Scientist: This nanobody covers the surface of Brassica profilin formed by its first and last helices, the chain ends beside them, and a neighbouring strand and loops.

The target is: MSWQSYVDDHLMCDVEGNHLTAAAILGQDGSVWAQSAAFPQLKTEEINGITKDFEEPGFLAPTGLFLGGAKYMVIQGEPGAVIRGKKGPGGVTIKKTTQALVIGIYEEPMTGGQCNLVVERLGDYLIESDL

The starting binder is: QVQLVESGGGLVQAGGSLRLSCTASGRTDSLNTMAWFRQAPGKERDRVSAIILDDDLTWYHDSVKGRFTISRDNAKNTVYLQMNSLKPEDTAVYYCAAREKVTGGDSRIYQYWGQGTQVTVSS

I number both chains sequentially, without an antibody numbering scheme. How should I read the results?

Colleague: The structures, and every verdict on whether an edit helps, hurts or leaves binding alone, come from computation rather than measurement. Each trial is compared with the reference, meaning the best design up to that point.

Scientist: Then take I52D, in the binder's CDR2. What does the isoleucine touch?

Colleague: It rests against target Y125, S129 and L131. The variant underperforms badly in silico and is dropped. No reliable pose emerges, so its contacts are unknown, but burying a carboxylate against an aromatic ring and a leucine is probably costly.

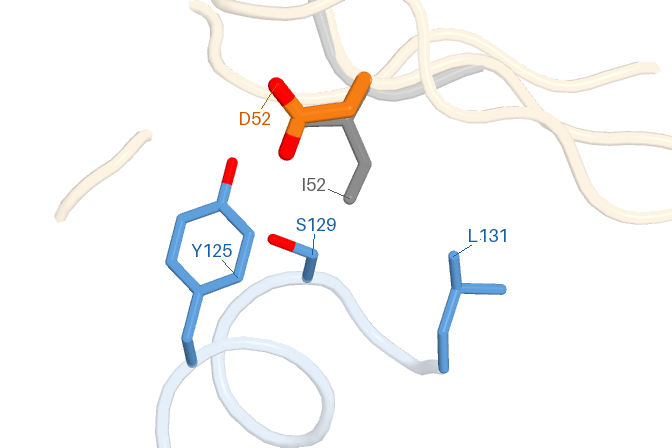
I52D beside target Y125, S129 and L131, with the old side chain gray, the new one orange and target residues blue. The close-ups each come from a single predicted structure, whose polar contacts are dashed; the description keeps to bonds found in a majority of the models.

Scientist: What about N32R in CDR1, where the asparagine only grazes target E128 and S129?

Colleague: That is predicted to bind much more tightly and becomes the reference. The arginine lies along Y125 and S129 and forms a salt bridge with E128, while binder K101 loses its own bridge there. The hydrogen bond to Y125 also passes from binder D55 to D54. Arginine's length and charge seem to suit this acidic helix end.

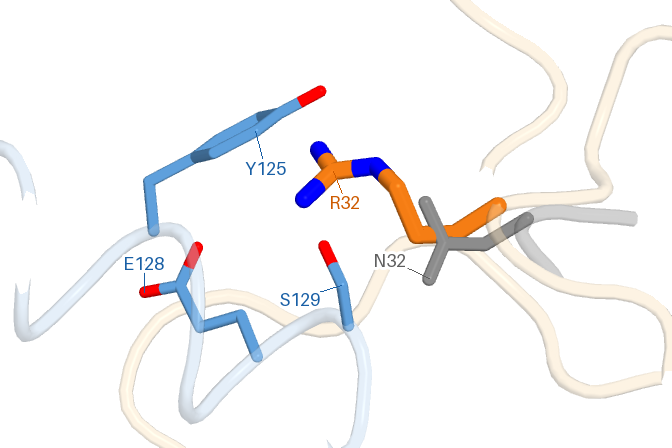
N32R with target Y125, E128 and S129.

Scientist: Binder W59, in CDR2, leans on target W33, Q99 and L131. How does W59S do?

Colleague: It underperforms in silico, so tryptophan stays. Serine reaches only L131. Binder T103 now meets E128 and the bond to Y125 returns to D55, but these shifts apparently cannot replace the broad surface of the indole ring.

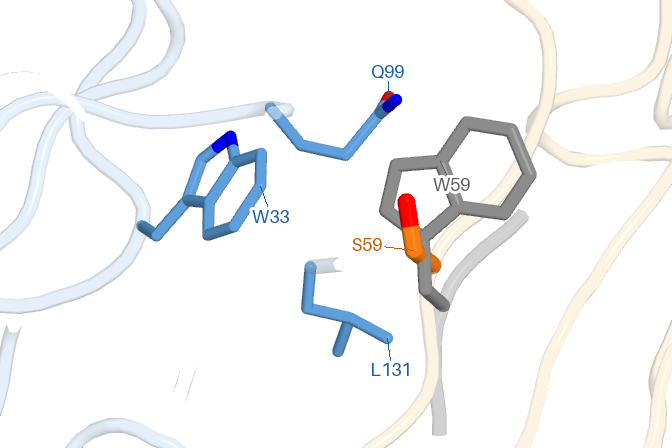
W59S with target W33, Q99 and L131.

Scientist: And R108I, in CDR3?

Colleague: The arginine touches target T98 and makes a salt bridge with D130. With the edit, predicted binding is far weaker, and the reference stands. Isoleucine still contacts D130, but it offers that carboxylate no countercharge and misses T98, which likely explains the drop.

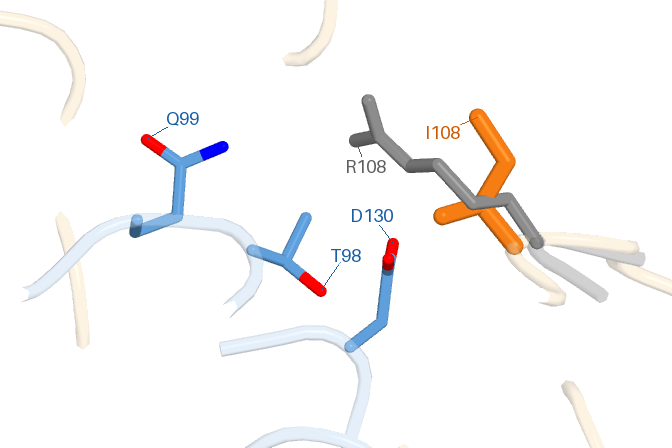
R108I with target T98, Q99 and D130.

Scientist: Also in CDR3, V102 just brushes target E128. What happens with V102G?

Colleague: It outperforms the reference in silico and replaces it, so the design now carries N32R+V102G. The glycine backbone hydrogen-bonds to E128, and binder R108 settles against D130. Removing the branched side chain may let the loop adopt a shape that brings its backbone within reach.

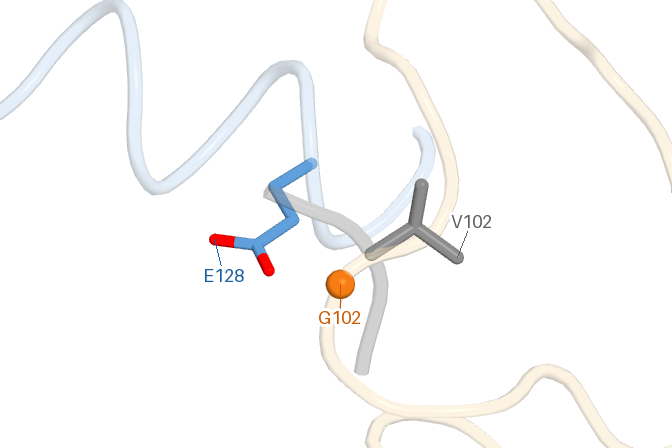
V102G with target E128.

Scientist: Binder Y110, further along CDR3, sits against target D130 and hydrogen-bonds to it. What does Y110R give?

Colleague: Weaker predicted binding, so it is set aside. Despite the complementary charge, arginine finds no lasting contact with the target. Binder I109 picks up E128, but R47 loses its bond to the D130 backbone, G102 its bond to E128, and R108 its contact with T98. The tyrosine seems to help position its neighbours.

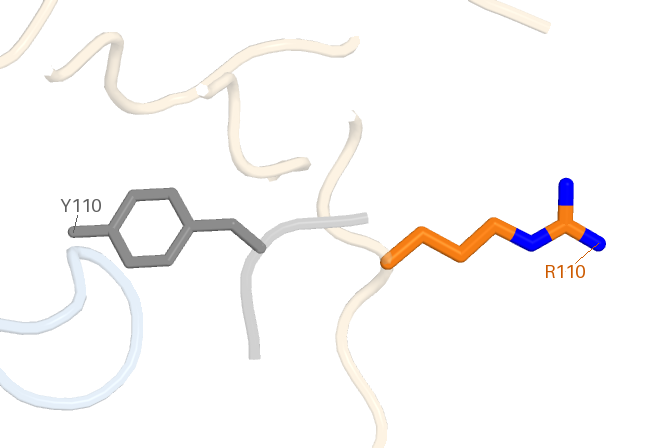
Y110R, with no target residue close enough to draw.

Scientist: In CDR2, L57 nestles against target S2, W3 and Y6. How does L57Y fare?

Colleague: It underperforms by a wide margin in silico and is not kept. The complex has no trustworthy pose. My inference is that a long, rigid aromatic ring does not fit the space beside the target's first helix.

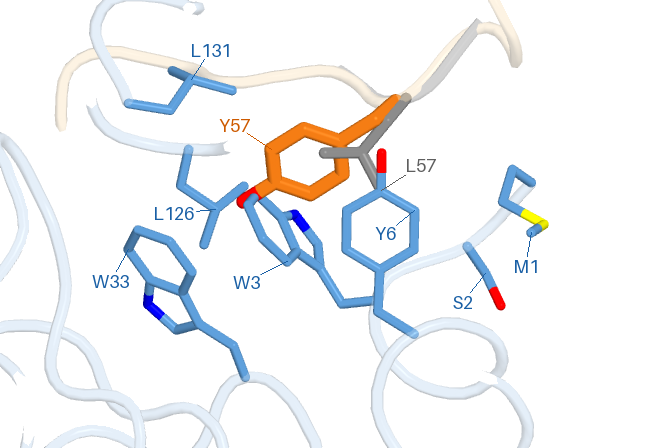
L57Y amid target M1, S2, W3, Y6, W33, L126 and L131.

Scientist: Suppose binder Y110, with its contact and hydrogen bond to target D130, is edited as Y110F?

Colleague: The variant is predicted to bind far more weakly, and tyrosine remains. The ring still meets D130, but the hydrogen bond is gone. Binder R47 also loses its bond to the D130 backbone, and R108 no longer lies against T98 or D130. Since only the hydroxyl was removed, that group probably helps organize this cluster.

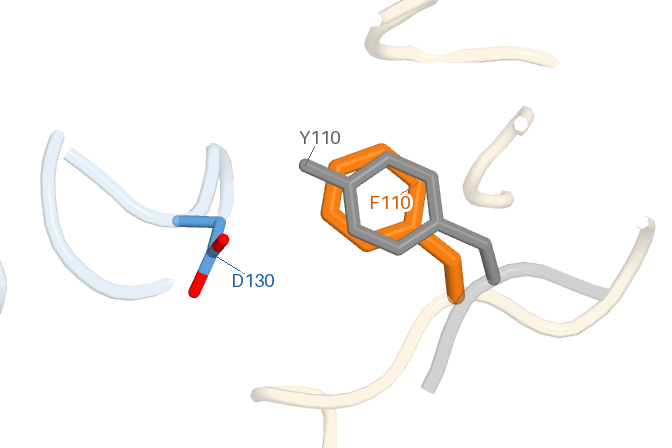
Y110F with target D130.

Scientist: What about R32N, restoring the original residue now that G102 is present?

Colleague: Binder R32 spans target Y125, E128 and S129, with a salt bridge to E128. The reversal strongly underperforms in silico, so arginine stays. Asparagine manages a hydrogen bond to the E128 backbone, and the backbones of binder T103 and G104 also bond to E128. But D54 lets go of Y125, and R108 loses its close fit with T98 and D130. Added hydrogen bonds appear to be a poor trade for arginine's reach and charge.

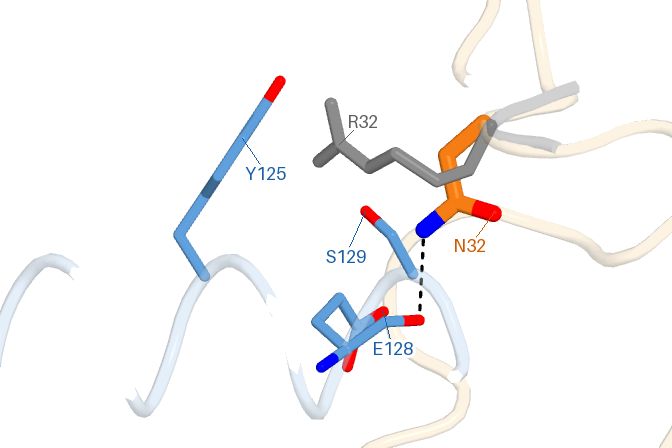
R32N with target Y125, E128 and S129.

Scientist: How about L57V, at the leucine that meets target S2, W3 and Y6?

Colleague: Tighter binding is predicted, and N32R+V102G+L57V becomes the reference. Valine keeps those contacts and adds M1, while the hydrogen bond to Y125 moves from binder D54 to D55. A compact side chain that branches near the backbone may let CDR2 sit more snugly against the target's N terminus.

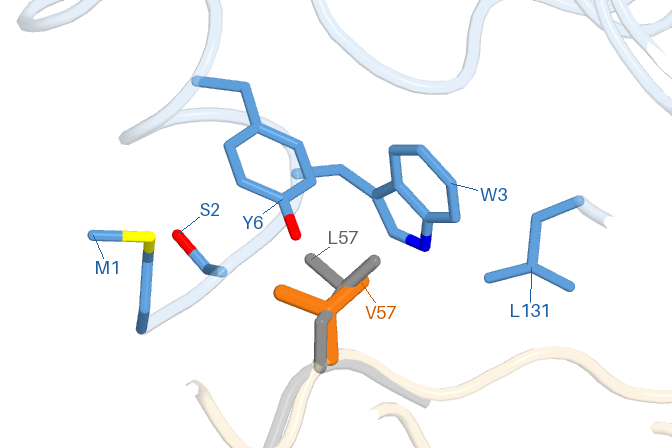
L57V with target M1, S2, W3, Y6 and L131.

Scientist: Binder A50, in CDR2, makes only glancing contact with target L131. What comes of A50F?

Colleague: It underperforms heavily in silico, with no dependable pose, and alanine is retained. A light contact need not mean spare room: the phenyl ring probably crowds the target's C-terminal tail or the binder's own side chains.

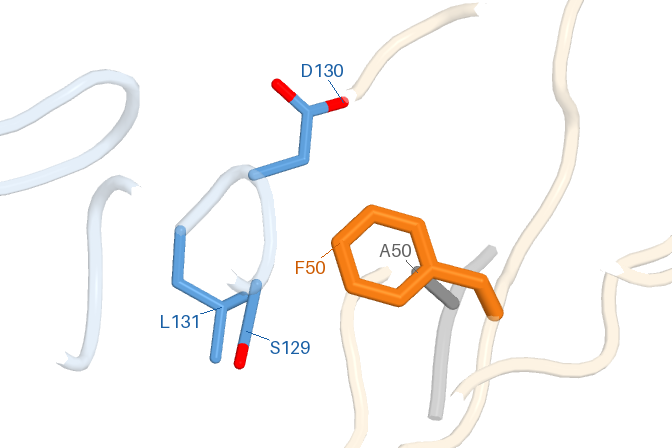
A50F near target S129, D130 and L131.

Scientist: Binder V57 touches target M1, S2, W3 and Y6. And with V57I?

Colleague: Predicted binding is essentially unchanged, so the reference keeps valine. Isoleucine touches the same residues. Both branch at the beta carbon, unlike leucine and tyrosine, which suggests that shape near the backbone matters more here than being as small as possible.

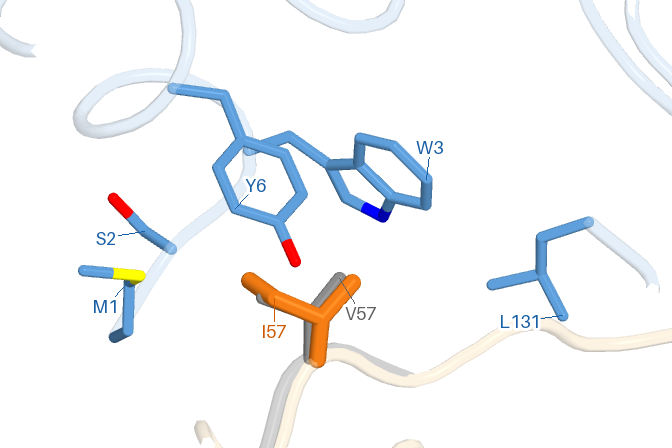
V57I with target M1, S2, W3, Y6 and L131.

Scientist: What does Y110S do, in place of the tyrosine that lies against and bonds to target D130?

Colleague: It is predicted to bind much more weakly and is discarded. Serine holds no stable target contact. Binder R99 gains a salt bridge with D130 and I109 meets E128, but R47 loses its bond to the D130 backbone, W59 its bond to Q99, and R32 its close fit with E128. Taken with phenylalanine and arginine, this suggests the site needs a hydroxyl held out on a rigid ring.

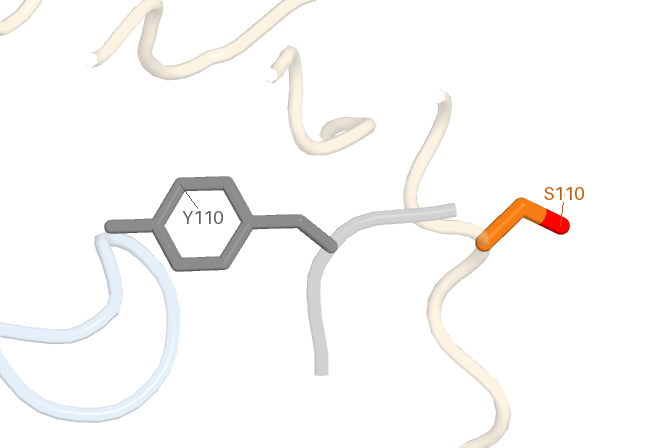
Y110S, with no target residue near enough to show.

Scientist: In CDR2, D56 hardly reaches target M1. What is the effect of D56G?

Colleague: The variant performs about equally in silico, and the reference is unchanged. Glycine is just as marginal to M1, and although binder R32 lies less closely against E128, that has no clear cost. This side chain probably contributes little to the interface.

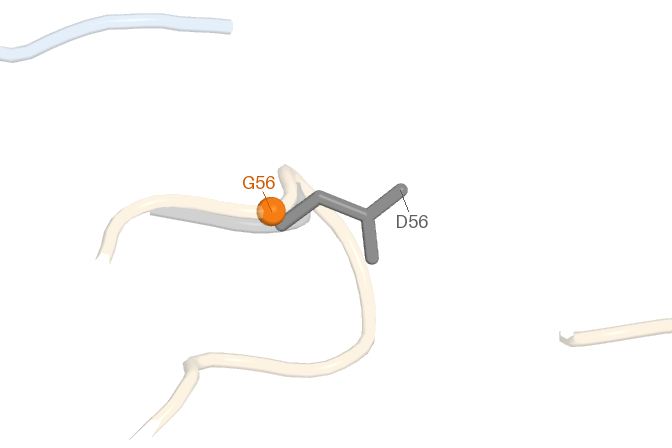
D56G, with no target residue within drawing range.

Scientist: And R99Y, in CDR3?

Colleague: The arginine hydrogen-bonds to the backbone of target I127 and E128 and rests on D130. Its replacement underperforms in silico and is not carried forward. Tyrosine bonds to the backbone of E128, S129 and D130 and lies against the latter two. However, the I127 bond goes, binder R32 loses its close fit with Y125 and E128, and G102 loses its bond to E128. The ring may disturb its neighbours, and it removes a positive charge beside an acidic patch.

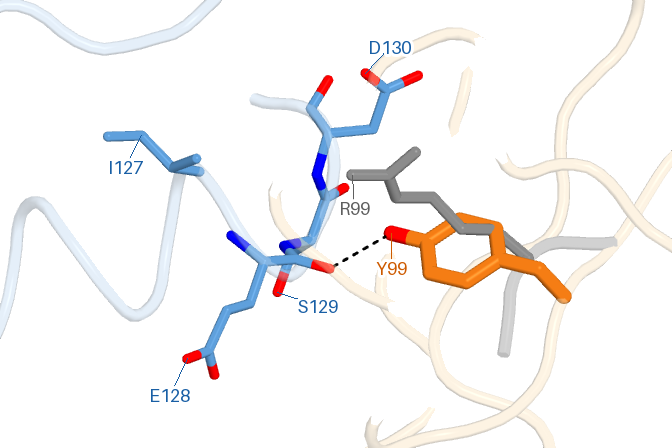
R99Y with target I127, E128, S129 and D130.

Scientist: What of R32H, where the arginine covers target Y125, E128 and S129 and pairs with the E128 charge?

Colleague: Predicted binding weakens sharply, so arginine is kept. Histidine touches the same residues and hydrogen-bonds to S129, which binder T33 also now leans on. Yet the salt bridge disappears, R99 loses its bond to the I127 backbone, and R108 leaves T98. Like asparagine, histidine is shorter and mostly neutral, pointing to the charge pair as the likely missing piece.

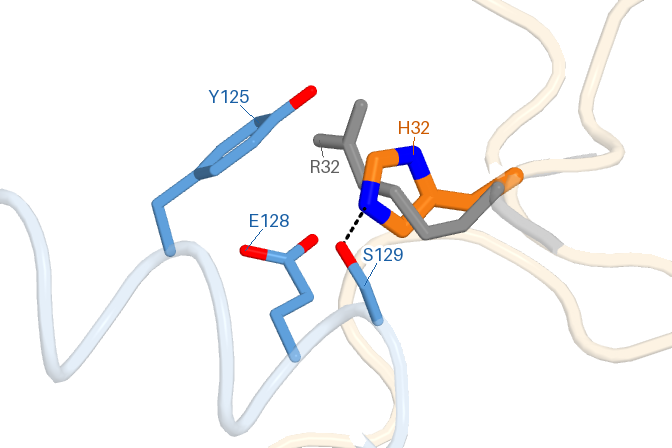
R32H with target Y125, E128 and S129.

Scientist: Which design comes out best overall?

Colleague: The one carrying N32R+V102G+L57V. It is predicted to bind far more tightly than the starting nanobody, and its interface is modelled with confidence.

Its sequence is: QVQLVESGGGLVQAGGSLRLSCTASGRTDSLRTMAWFRQAPGKERDRVSAIILDDDVTWYHDSVKGRFTISRDNAKNTVYLQMNSLKPEDTAVYYCAAREKGTGGDSRIYQYWGQGTQVTVSS

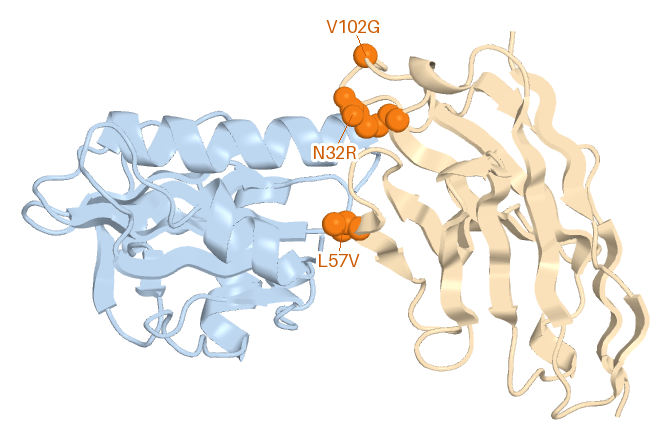
The whole final complex, with the target pale blue, the binder pale orange and the side chains that differ from the start as orange spheres.

Scientist: So what does this target want from a binder?

Colleague: At the acidic C-terminal end, the predictions favor long, positive side chains: binder R32 for target E128, R108 for D130, and R99 along the neighbouring backbone. They also favor tyrosine at binder position 110, with both ring and hydroxyl, and glycine at 102, where the backbone can reach E128.

On the more hydrophobic side, they favor binder I52 against target Y125 and L131, W59 across W33, Q99 and L131, and valine or isoleucine at 57 against the N terminus. Binder R47, D55 and T58 add polar contacts with D130, Y6 and W3 respectively, though no trial tests them, while position 56 tolerates glycine.

The predictions argue against a negative charge at binder position 52, aromatic bulk at 50 or 57, shrinking W59, and giving up the arginines or the tyrosine around E128 and D130, even when the substitute brings new hydrogen bonds of its own.